The target is a HigA2-like helix-turn-helix domain-containing protein. Its site is a mostly helical, lysine-rich surface bordered by loops, and the binder is an antibody Fv.

Target sequence: MEIISLNNLDSAGIKTKLLYIINKIVEKNAWTQAFAAEKLGIDQPKVSQIKNGKIDGFSLERLLGFLKKLDHEITITMTESQEIKSEAEKVKHEVESQ

Starting design: VH: QVQLQESGPGLVKPSETLSLTCTVSGFSGNANIIHWVRQAPGKGLEWLGVIFSPGDPEYNTPFTSRLTISVDTSKNQFSLKLSSVTAADTAVYYCASSWGMGLEHWGQGTLVTVSS VL: EIVLTQSPDFQSVTPKEKVTITCRASQSVDFLLHWYQQKPDQSPKLLIKHATESVSGIPSRFSGSGSGTDFTLTINSLEAEDAATYYCQQSYKSPLTFGQGTKLEIK

This is the structural model for those sequences.
């Protein structure tokens, strides 16, 4: 299970992390460029761009699509910040005591 | 070609902060991944941490309280700071980069001696 | 933390012999196992990536095999210049770890 915190990342940072994970999947399986291209539904020059970290050639949507083609499930989790959550719990506690 | 150069003081006093810079040139992509590795004299290689640029660093567990890895993206310059050093921190310090999982590019290393 | 154990720690070898160095991981690292050569007073140099993949500029006498937990670096017909320390390294899981090293010397 890979977990990415999006806090403190801009669009380029998010794409960098996703492309890195995609490249790690290719490399951990020792796939050839030809096999990776077929698996991802792209041509070999595009696989070379993944292996070289060329993030500008890929949209965020496309990178998420590659993970799906690699049989990875994507879950997006959003939580309230700890400060906001703590204040909400204080309000709830006060209401319930009344 | 990717080239890395470590720089910083060769001598640091015990309890002070070791501070090093890695300057990276020759990158062809938008993403930079820099690892720091050290080697005590006559000993093996020890991974210290990694930073994505842009992104947050990851540290080897023994160093999480003393180690700070950072990047100045405008200068393509990576920094390592190790606080509260002792003689056990005497080592050759390397920066290394690779987009792939193997570390393809290494700096020449810089020896840091911790001594009074 | 994934521990990599190399064998042997040290070997004195004769030129033209075949040399094998093993690396065993405490858990599977798939193909994310890499080999480095380090000569005295030099930076490590990547020899083999992804367990079996050759690296450009590395002599063909170096080869790697294995996956999962058991890996081998082979030098097929040792040259005098191959006297060095060899390290395996896994990139499967943080923290990245190296084996303890195998030192080869020429008889």
């Amino acid at each position: 299970m890979e977990i990415i915190s999006l806090n403190n990342l801009d669009s380029a940072g998010i794409k960098t992390k996703l492309l890195y994970i995609i490249n790690k999947i290719v490399e951990k399986n020792a796939w050839t460029q030809a096999f990776a291209a077929e698996k991802l539904g792209i041509d070999q020059p595009k696989v070379s761009q993944i292996k070289n970290g060329k993030i500008d050639g890929f949209s965020l949507e496309r990178l998420l699509g590659f993970l799906k083609k690699l049989d990875h499930e994507i879950t997006i989790t959003m939580t309230e910040s700890q400060e906001i959550k703590s204040e909400a719990e204080k309000v709830k506690h006060e209401v319930e005591s009344q | 070609q990717v080239q890395l150069q470590e720089s910083g003081p060769g001598l640091v006093k015990p309890s002070e902060t070791l501070s090093l810079t890695c300057t990276v040139s020759g990158f062809s992509g938008n993403a930079n991944i820099i690892h720091w590795v050290r080697q005590a004299p006559g000993k093996g290689l020890e991974w210290l941490g990694v930073i994505f640029s842009p992104g947050d660093p990851e540290y080897n567990t023994p160093f999480t309280s003393r180690l700070t890895i950072s990047v100045d993206t405008s200068k393509n310059q990576f920094s390592l700071k190790l606080s509260s050093v002792t003689a056990a921190d005497t080592a050759v310090y390397y920066c290394a980069s690779s987009w792939g999982m193997g570390l393809e590019h290494w700096g020449q290393g810089t020896l840091v001696t911790v001594s009074s | 933390e994934i521990v990599l154990t190399q064998s042997p720690d040290f070997q004195s070898v004769t030129p033209k012999e075949k040399v094998t160095i093993t690396c065993r991981a405490s858990q599977s690292v798939d193909f994310l196992l890499h080999w480095y050569q380090q000569k005295p007073d030099q930076s490590p140099k990547l020899l083999i990536k992804h367990a079996t993949e050759s690296v450009s500029g590395i002599p063909s006498r170096f080869s790697g095999s294995g996956s999962g937990t058991d890996f081998t670096l082979t030098i097929n017909s040792l040259e005098a210049e191959d006297a060095a320390t060899y390290y395996c390294q896994q990139s499967y899981k943080s923290p990245l770890t190296f084996g303890q090293g195998t030192k080869l010397e020429i008889k």

Numbering runs sequentially along each chain, without an antibody numbering scheme. The site includes helical target residues Lys17, Tyr20, Lys24, Glu27 and Lys28, with Asn8, Gly53 and Lys54 in loops. All structures and binding effects here are computed predictions, not experimental findings. Each design makes one replacement in the current lead, which at first is the starting design.

## Design 1: heavy-chain F52I

Is heavy-chain F52I predicted to weaken or strengthen association with the target?

Result: It weakens the predicted association and is dropped. In CDR-H2, Phe52 rests against target Lys17 and Tyr20, as does isoleucine. Elsewhere, heavy-chain Asp56 gains a salt bridge to target Lys17, among other shifts, but heavy-chain Met101 loses target Tyr20 and light-chain Phe31 loses its backbone hydrogen bond to target Lys28. The flat ring may seat the whole interface better than a branched side chain.

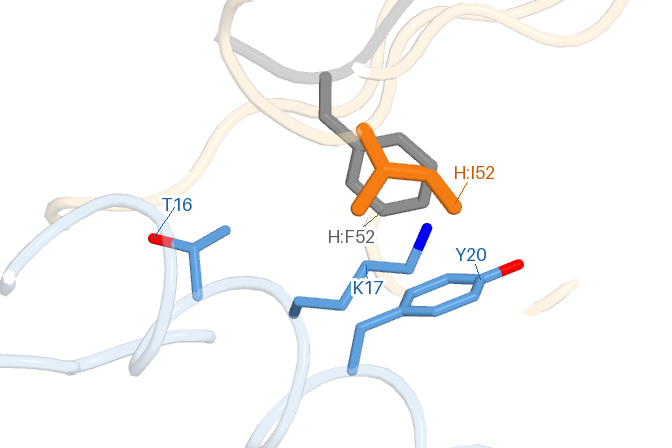
Heavy-chain F52I, with the old side chain gray, the new one orange, and target Thr16, Lys17 and Tyr20 blue. Each close-up shows one of several predicted models, with close polar atoms joined by dashes; the text counts only contacts that most of the models share.

## Design 2: heavy-chain D56W

Does predicted binding survive heavy-chain D56W intact?

Result: No, it weakens sharply in the model, and the current lead stays. Asp56 in CDR-H2 only grazes target Asn7 and Asn8. The tryptophan variant has no reliable structure, so any explanation is tentative: the large ring may not fit, or the negative charge may be missed near target Lys17.

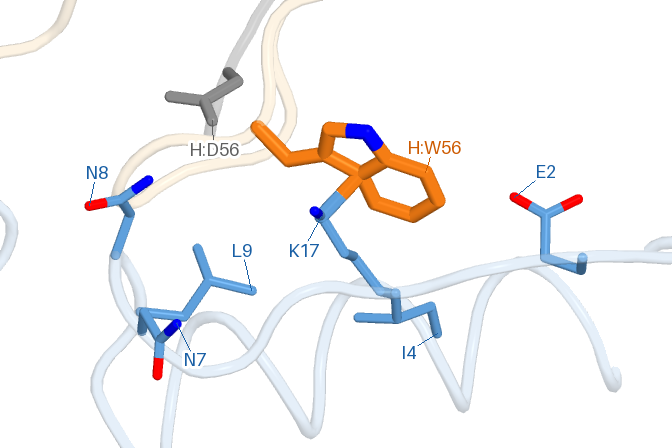
Heavy-chain D56W with target residues including Asn7, Asn8, Leu9 and Lys17.

## Design 3: heavy-chain M101H

Which predicted bin fits heavy-chain M101H: stronger binder, weaker binder, or no change?

Result: A much weaker predicted binder, so methionine stays. Met101 in CDR-H3 lies against target Tyr20, Lys24 and Glu27, and its backbone hydrogen-bonds to Glu27. With histidine, the binding arrangement is uncertain. A rigid, polar ring probably cannot follow this surface as flexible, nonpolar methionine does.

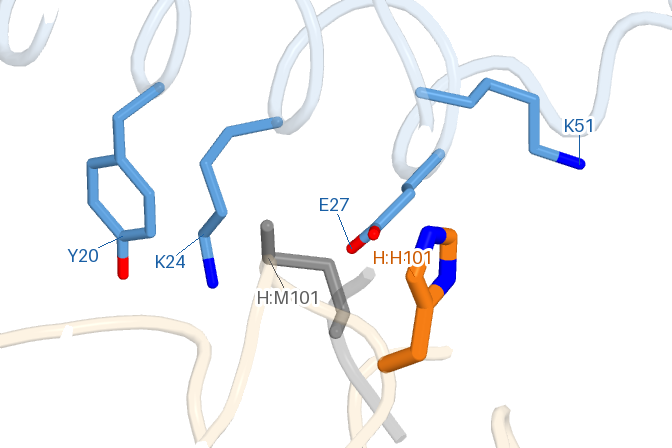
Heavy-chain M101H with target Tyr20, Lys24, Glu27 and Lys51.

## Design 4: light-chain F31N

How does modelled binding shift, if at all, with light-chain F31N?

Result: It shows no clear predicted shift, and the current lead stays. Phe31 in CDR-L1 touches target Lys28, Asn29 and Ala30 and shares a backbone hydrogen bond with Lys28. Asparagine makes only glancing contact, and light-chain Leu32 loses target Lys24 and Glu27. New contacts may compensate: heavy-chain Phe52 reaches target Thr16, and heavy-chain Pro54 reaches target Gly13 and Ile55.

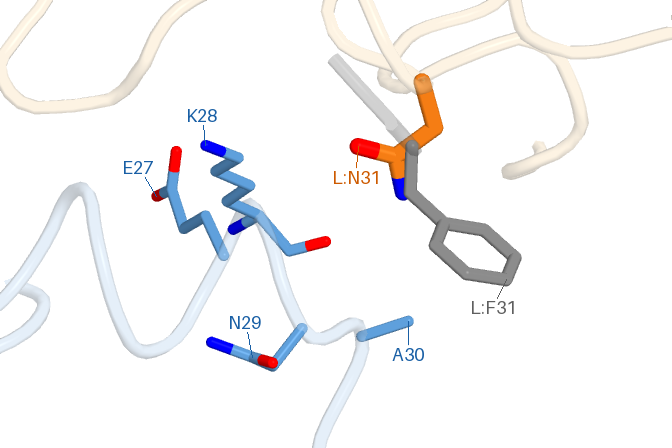
Light-chain F31N with target Glu27, Lys28, Asn29 and Ala30.

## Design 5: heavy-chain M101G

Does heavy-chain M101G weaken or strengthen the computed association?

Result: It greatly weakens the computed association and is discarded. Glycine removes the side chain that meets target Tyr20, Lys24 and Glu27, and no dependable complex emerges. Since glycine could in principle keep the backbone hydrogen bond, the loss suggests that side-chain packing matters, though a floppier loop may contribute.

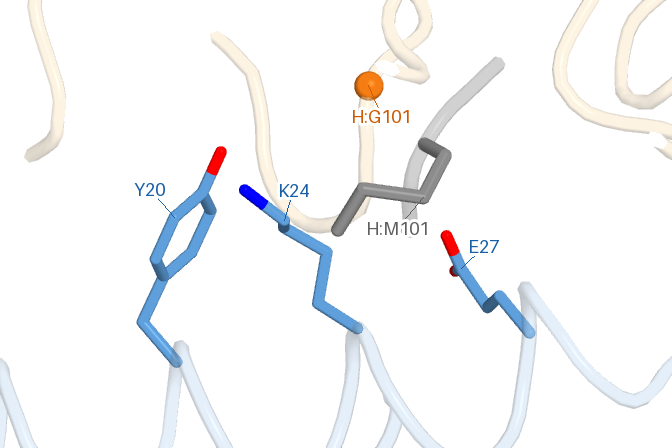
Heavy-chain M101G with target Tyr20, Lys24 and Glu27.

## Design 6: heavy-chain W99V

Is binding expected to survive heavy-chain W99V intact?

Result: No, predicted binding falls steeply, so tryptophan stays. Trp99 in CDR-H3 spans target Leu19, Tyr20, Lys51, Asn52 and Gly53 and hydrogen-bonds to the backbone of target Ile50. The variant cannot be placed with confidence. Valine is probably too small to cover this patch, and its side chain has no hydrogen-bond donor.

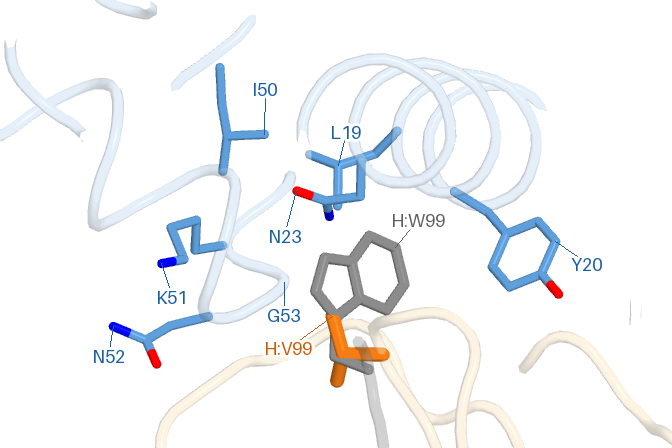
Heavy-chain W99V with target residues including Leu19, Tyr20, Ile50 and Asn52.

## Design 7: light-chain L32M

Where do the predictions sort light-chain L32M: stronger binder, weaker binder, or no change?

Result: A far weaker predicted binder, which is set aside. Leu32 in CDR-L1 nestles against target Lys24, Glu27 and Lys28, whose charged tips sit on nonpolar stems. Methionine is also hydrophobic, yet yields no trustworthy structure. Leucine's compact, branched shape may be what suits this spot.

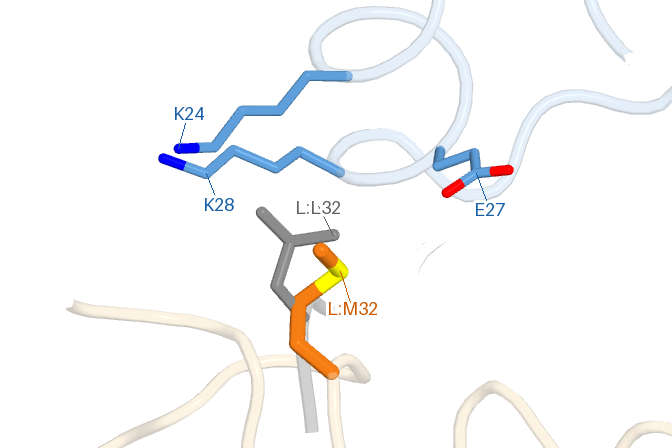
Light-chain L32M with target Lys24, Glu27 and Lys28.

## Design 8: light-chain H50N

Can you tell how predicted binding shifts, if at all, with light-chain H50N?

Result: It shifts upward in the model, and this design becomes the current lead. In CDR-L2, both His50 and Asn50 touch target Glu27 and hydrogen-bond to it, so the contacts do not explain the gain. The smaller amide may simply fit more comfortably beside the carboxylate.

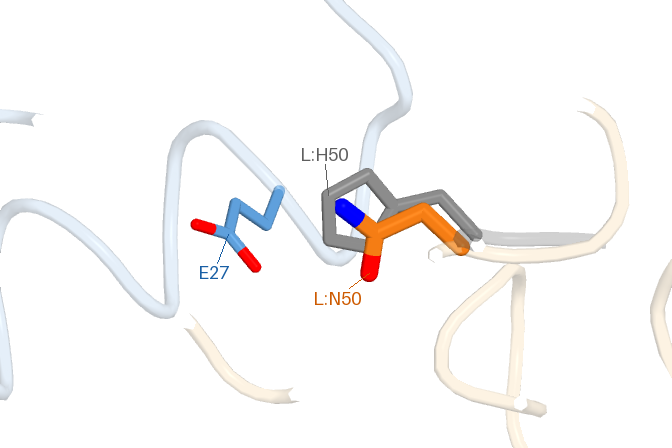
Light-chain H50N with target Glu27.

## Design 9: heavy-chain M101F

Does heavy-chain M101F weaken or strengthen the modelled association?

Result: It weakens the modelled association severely and is not kept. Methionine's fit against target Tyr20, Lys24 and Glu27 gives way to an uncertain complex, although phenylalanine is nonpolar too. Taken with histidine and glycine, this suggests a space that needs filling but does not readily admit a ring.

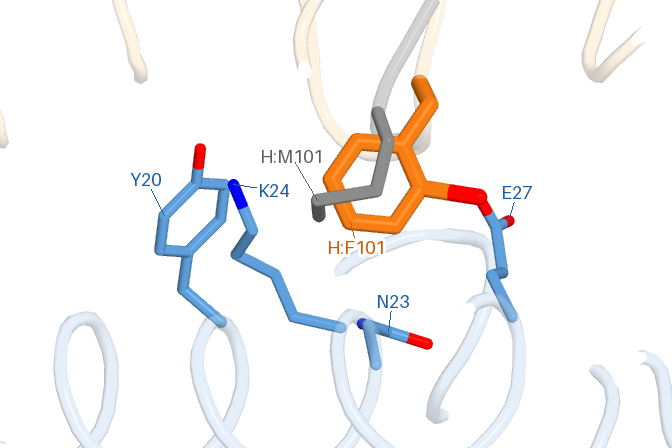
Heavy-chain M101F with target Tyr20, Asn23, Lys24 and Glu27.

## Design 10: heavy-chain S28D

Does computed binding survive heavy-chain S28D intact?

Result: Yes, it is predicted to remain about the same, and the current lead keeps serine. Ser28 in CDR-H1 hydrogen-bonds to target Lys54, whereas aspartate only brushes that lysine and forms no salt bridge. The hydrogen bond may be worth little, or loose charge attraction may offset its loss.

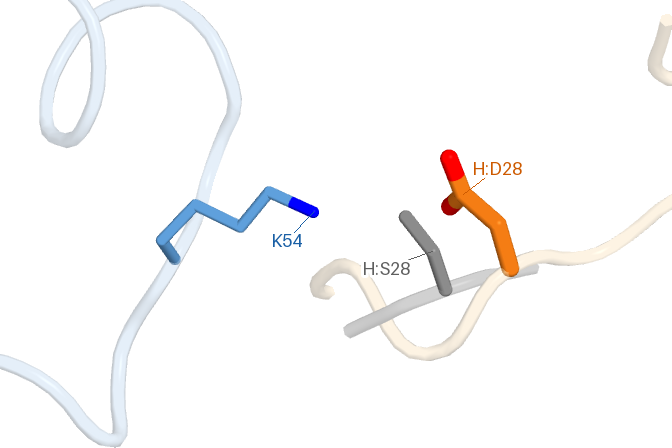
Heavy-chain S28D with target Lys54.

## Design 11: light-chain N50K

Which prediction fits light-chain N50K: stronger binder, weaker binder, or no change?

Result: A much weaker predicted binder, so asparagine stays. Asn50 hydrogen-bonds to target Glu27, and lysine might seem a natural partner for that acid, but no reliable arrangement appears. With asparagine ahead of histidine and lysine far behind, compact size seems more important here than opposite charge.

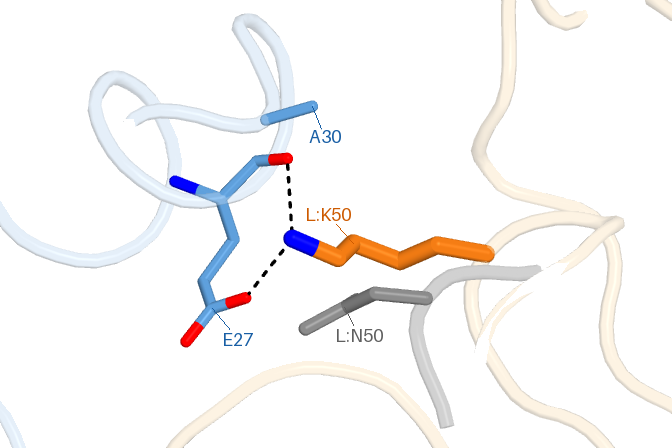
Light-chain N50K with target Glu27 and Ala30.

## Design 12: heavy-chain W99R

How is binding expected to shift, if at all, with heavy-chain W99R?

Result: Predicted binding shifts far downward, and the replacement is dropped. In the current lead, Trp99 presses against target Leu19, Asn52 and Gly53, while the arginine variant's placement is unresolved. Since both small, nonpolar valine and long, charged arginine fare badly, this patch probably favors a broad aromatic surface.

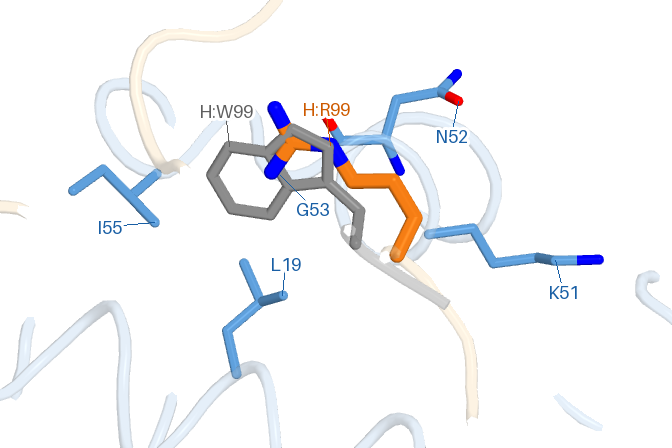
Heavy-chain W99R with target Leu19, Lys51, Asn52, Gly53 and Ile55.

## Design 13: light-chain L32Y

Is light-chain L32Y predicted to weaken or strengthen association?

Result: It greatly weakens the predicted association, so leucine stays. The model offers no firm picture of what replaces leucine's contacts with target Lys24, Glu27 and Lys28. Tyrosine may crowd the helix, and, as with methionine, a longer side chain of different shape seems poorly tolerated.

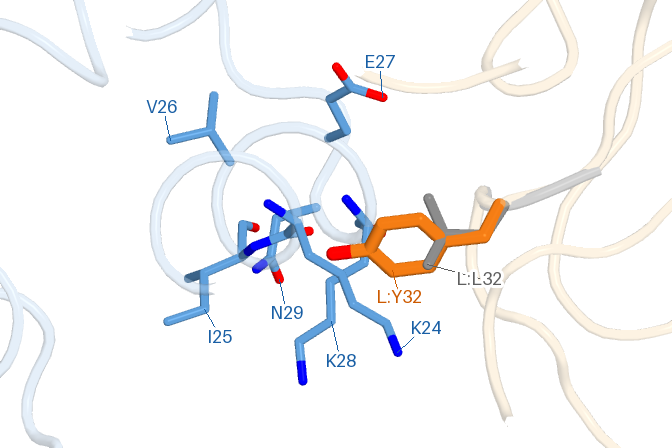
Light-chain L32Y, laid onto the earlier design's pose, with target Lys24 through Asn29.

## Design 14: light-chain Y92E

Does modelled binding survive light-chain Y92E intact?

Result: Yes, and it is predicted to improve, making this the current lead, with light-chain H50N retained. Tyr92 in CDR-L3 hydrogen-bonds through its backbone to target Lys24. Glutamate keeps that bond and adds packing and a salt bridge with target Lys28, which also gains a salt bridge to light-chain Asp30. These charge pairs plausibly account for the gain.

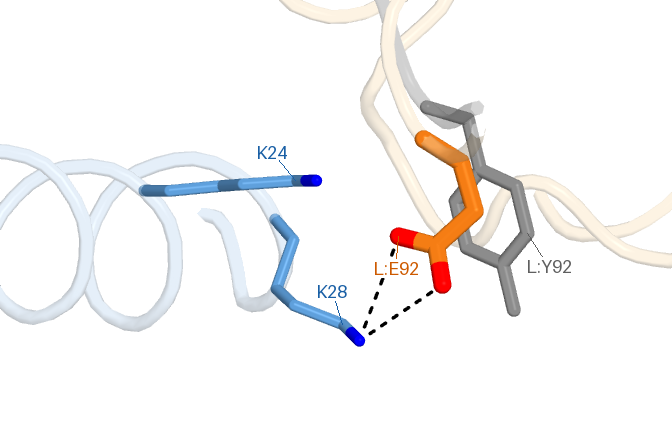
Light-chain Y92E with target Lys24 and Lys28.

## Design 15: heavy-chain G55N

Into which predicted bin does heavy-chain G55N fall: stronger binder, weaker binder, or no change?

Result: A stronger predicted binder, which becomes the current lead. Gly55 in CDR-H2 has no consistent contact with the target. Asparagine rests against target Asn8 and hydrogen-bonds to its backbone, probably helping by adding an attachment to this loop.

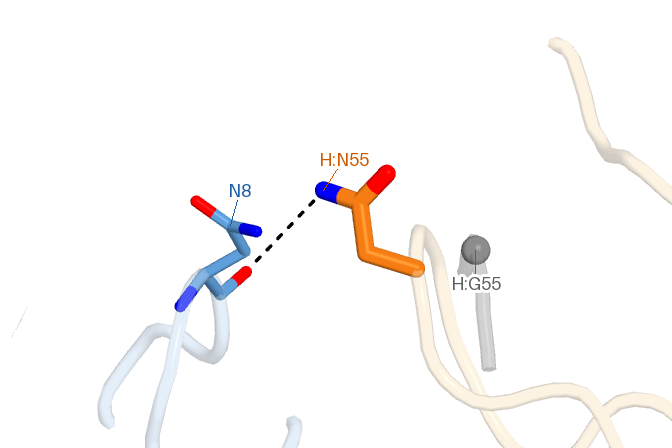
Heavy-chain G55N with target Asn8.

The best design overall carries light-chain H50N, light-chain Y92E and heavy-chain G55N. It is predicted to bind far better than the starting design, and its interface is modelled with confidence.

Final design: VH: QVQLQESGPGLVKPSETLSLTCTVSGFSGNANIIHWVRQAPGKGLEWLGVIFSPNDPEYNTPFTSRLTISVDTSKNQFSLKLSSVTAADTAVYYCASSWGMGLEHWGQGTLVTVSS VL: EIVLTQSPDFQSVTPKEKVTITCRASQSVDFLLHWYQQKPDQSPKLLIKNATESVSGIPSRFSGSGSGTDFTLTINSLEAEDAATYYCQQSEKSPLTFGQGTKLEIK

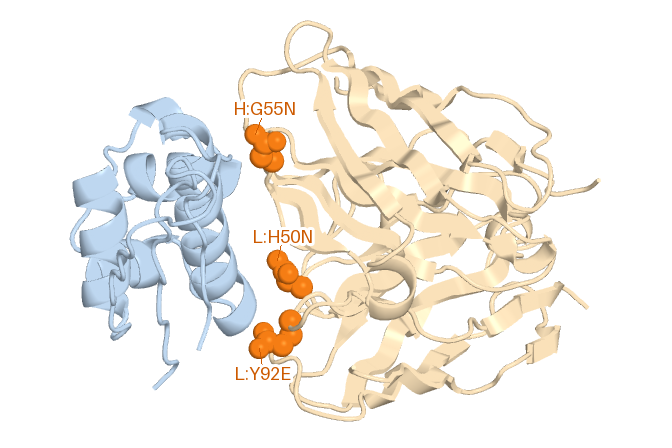
The whole final complex, with the target pale blue, the binder pale orange, and side chains that differ from the start as orange spheres.

For this target, the predictions favor a closely fitted nonpolar core. Heavy-chain Trp99 supplies a broad ring across target Leu19, Tyr20, Asn52 and Gly53. Flexible heavy-chain Met101 and branched light-chain Leu32 fit around target Lys24 and Glu27, while aromatic heavy-chain Phe52 covers target Lys17 and Tyr20.

Around that core, they favor well-placed polar groups: a compact amide at light-chain 50 for target Glu27, an acid at light-chain 92 for target Lys28, and an amide at heavy-chain 55 for the backbone of target Asn8. Heavy-chain Asp56, which pairs with target Lys17 in the final design, is worth keeping. Light-chain 31 and heavy-chain 28 each tolerate the one replacement tried. The predictions argue against reshaping the core, even with other hydrophobic residues, and against tryptophan at heavy-chain 56 or lysine at light-chain 50.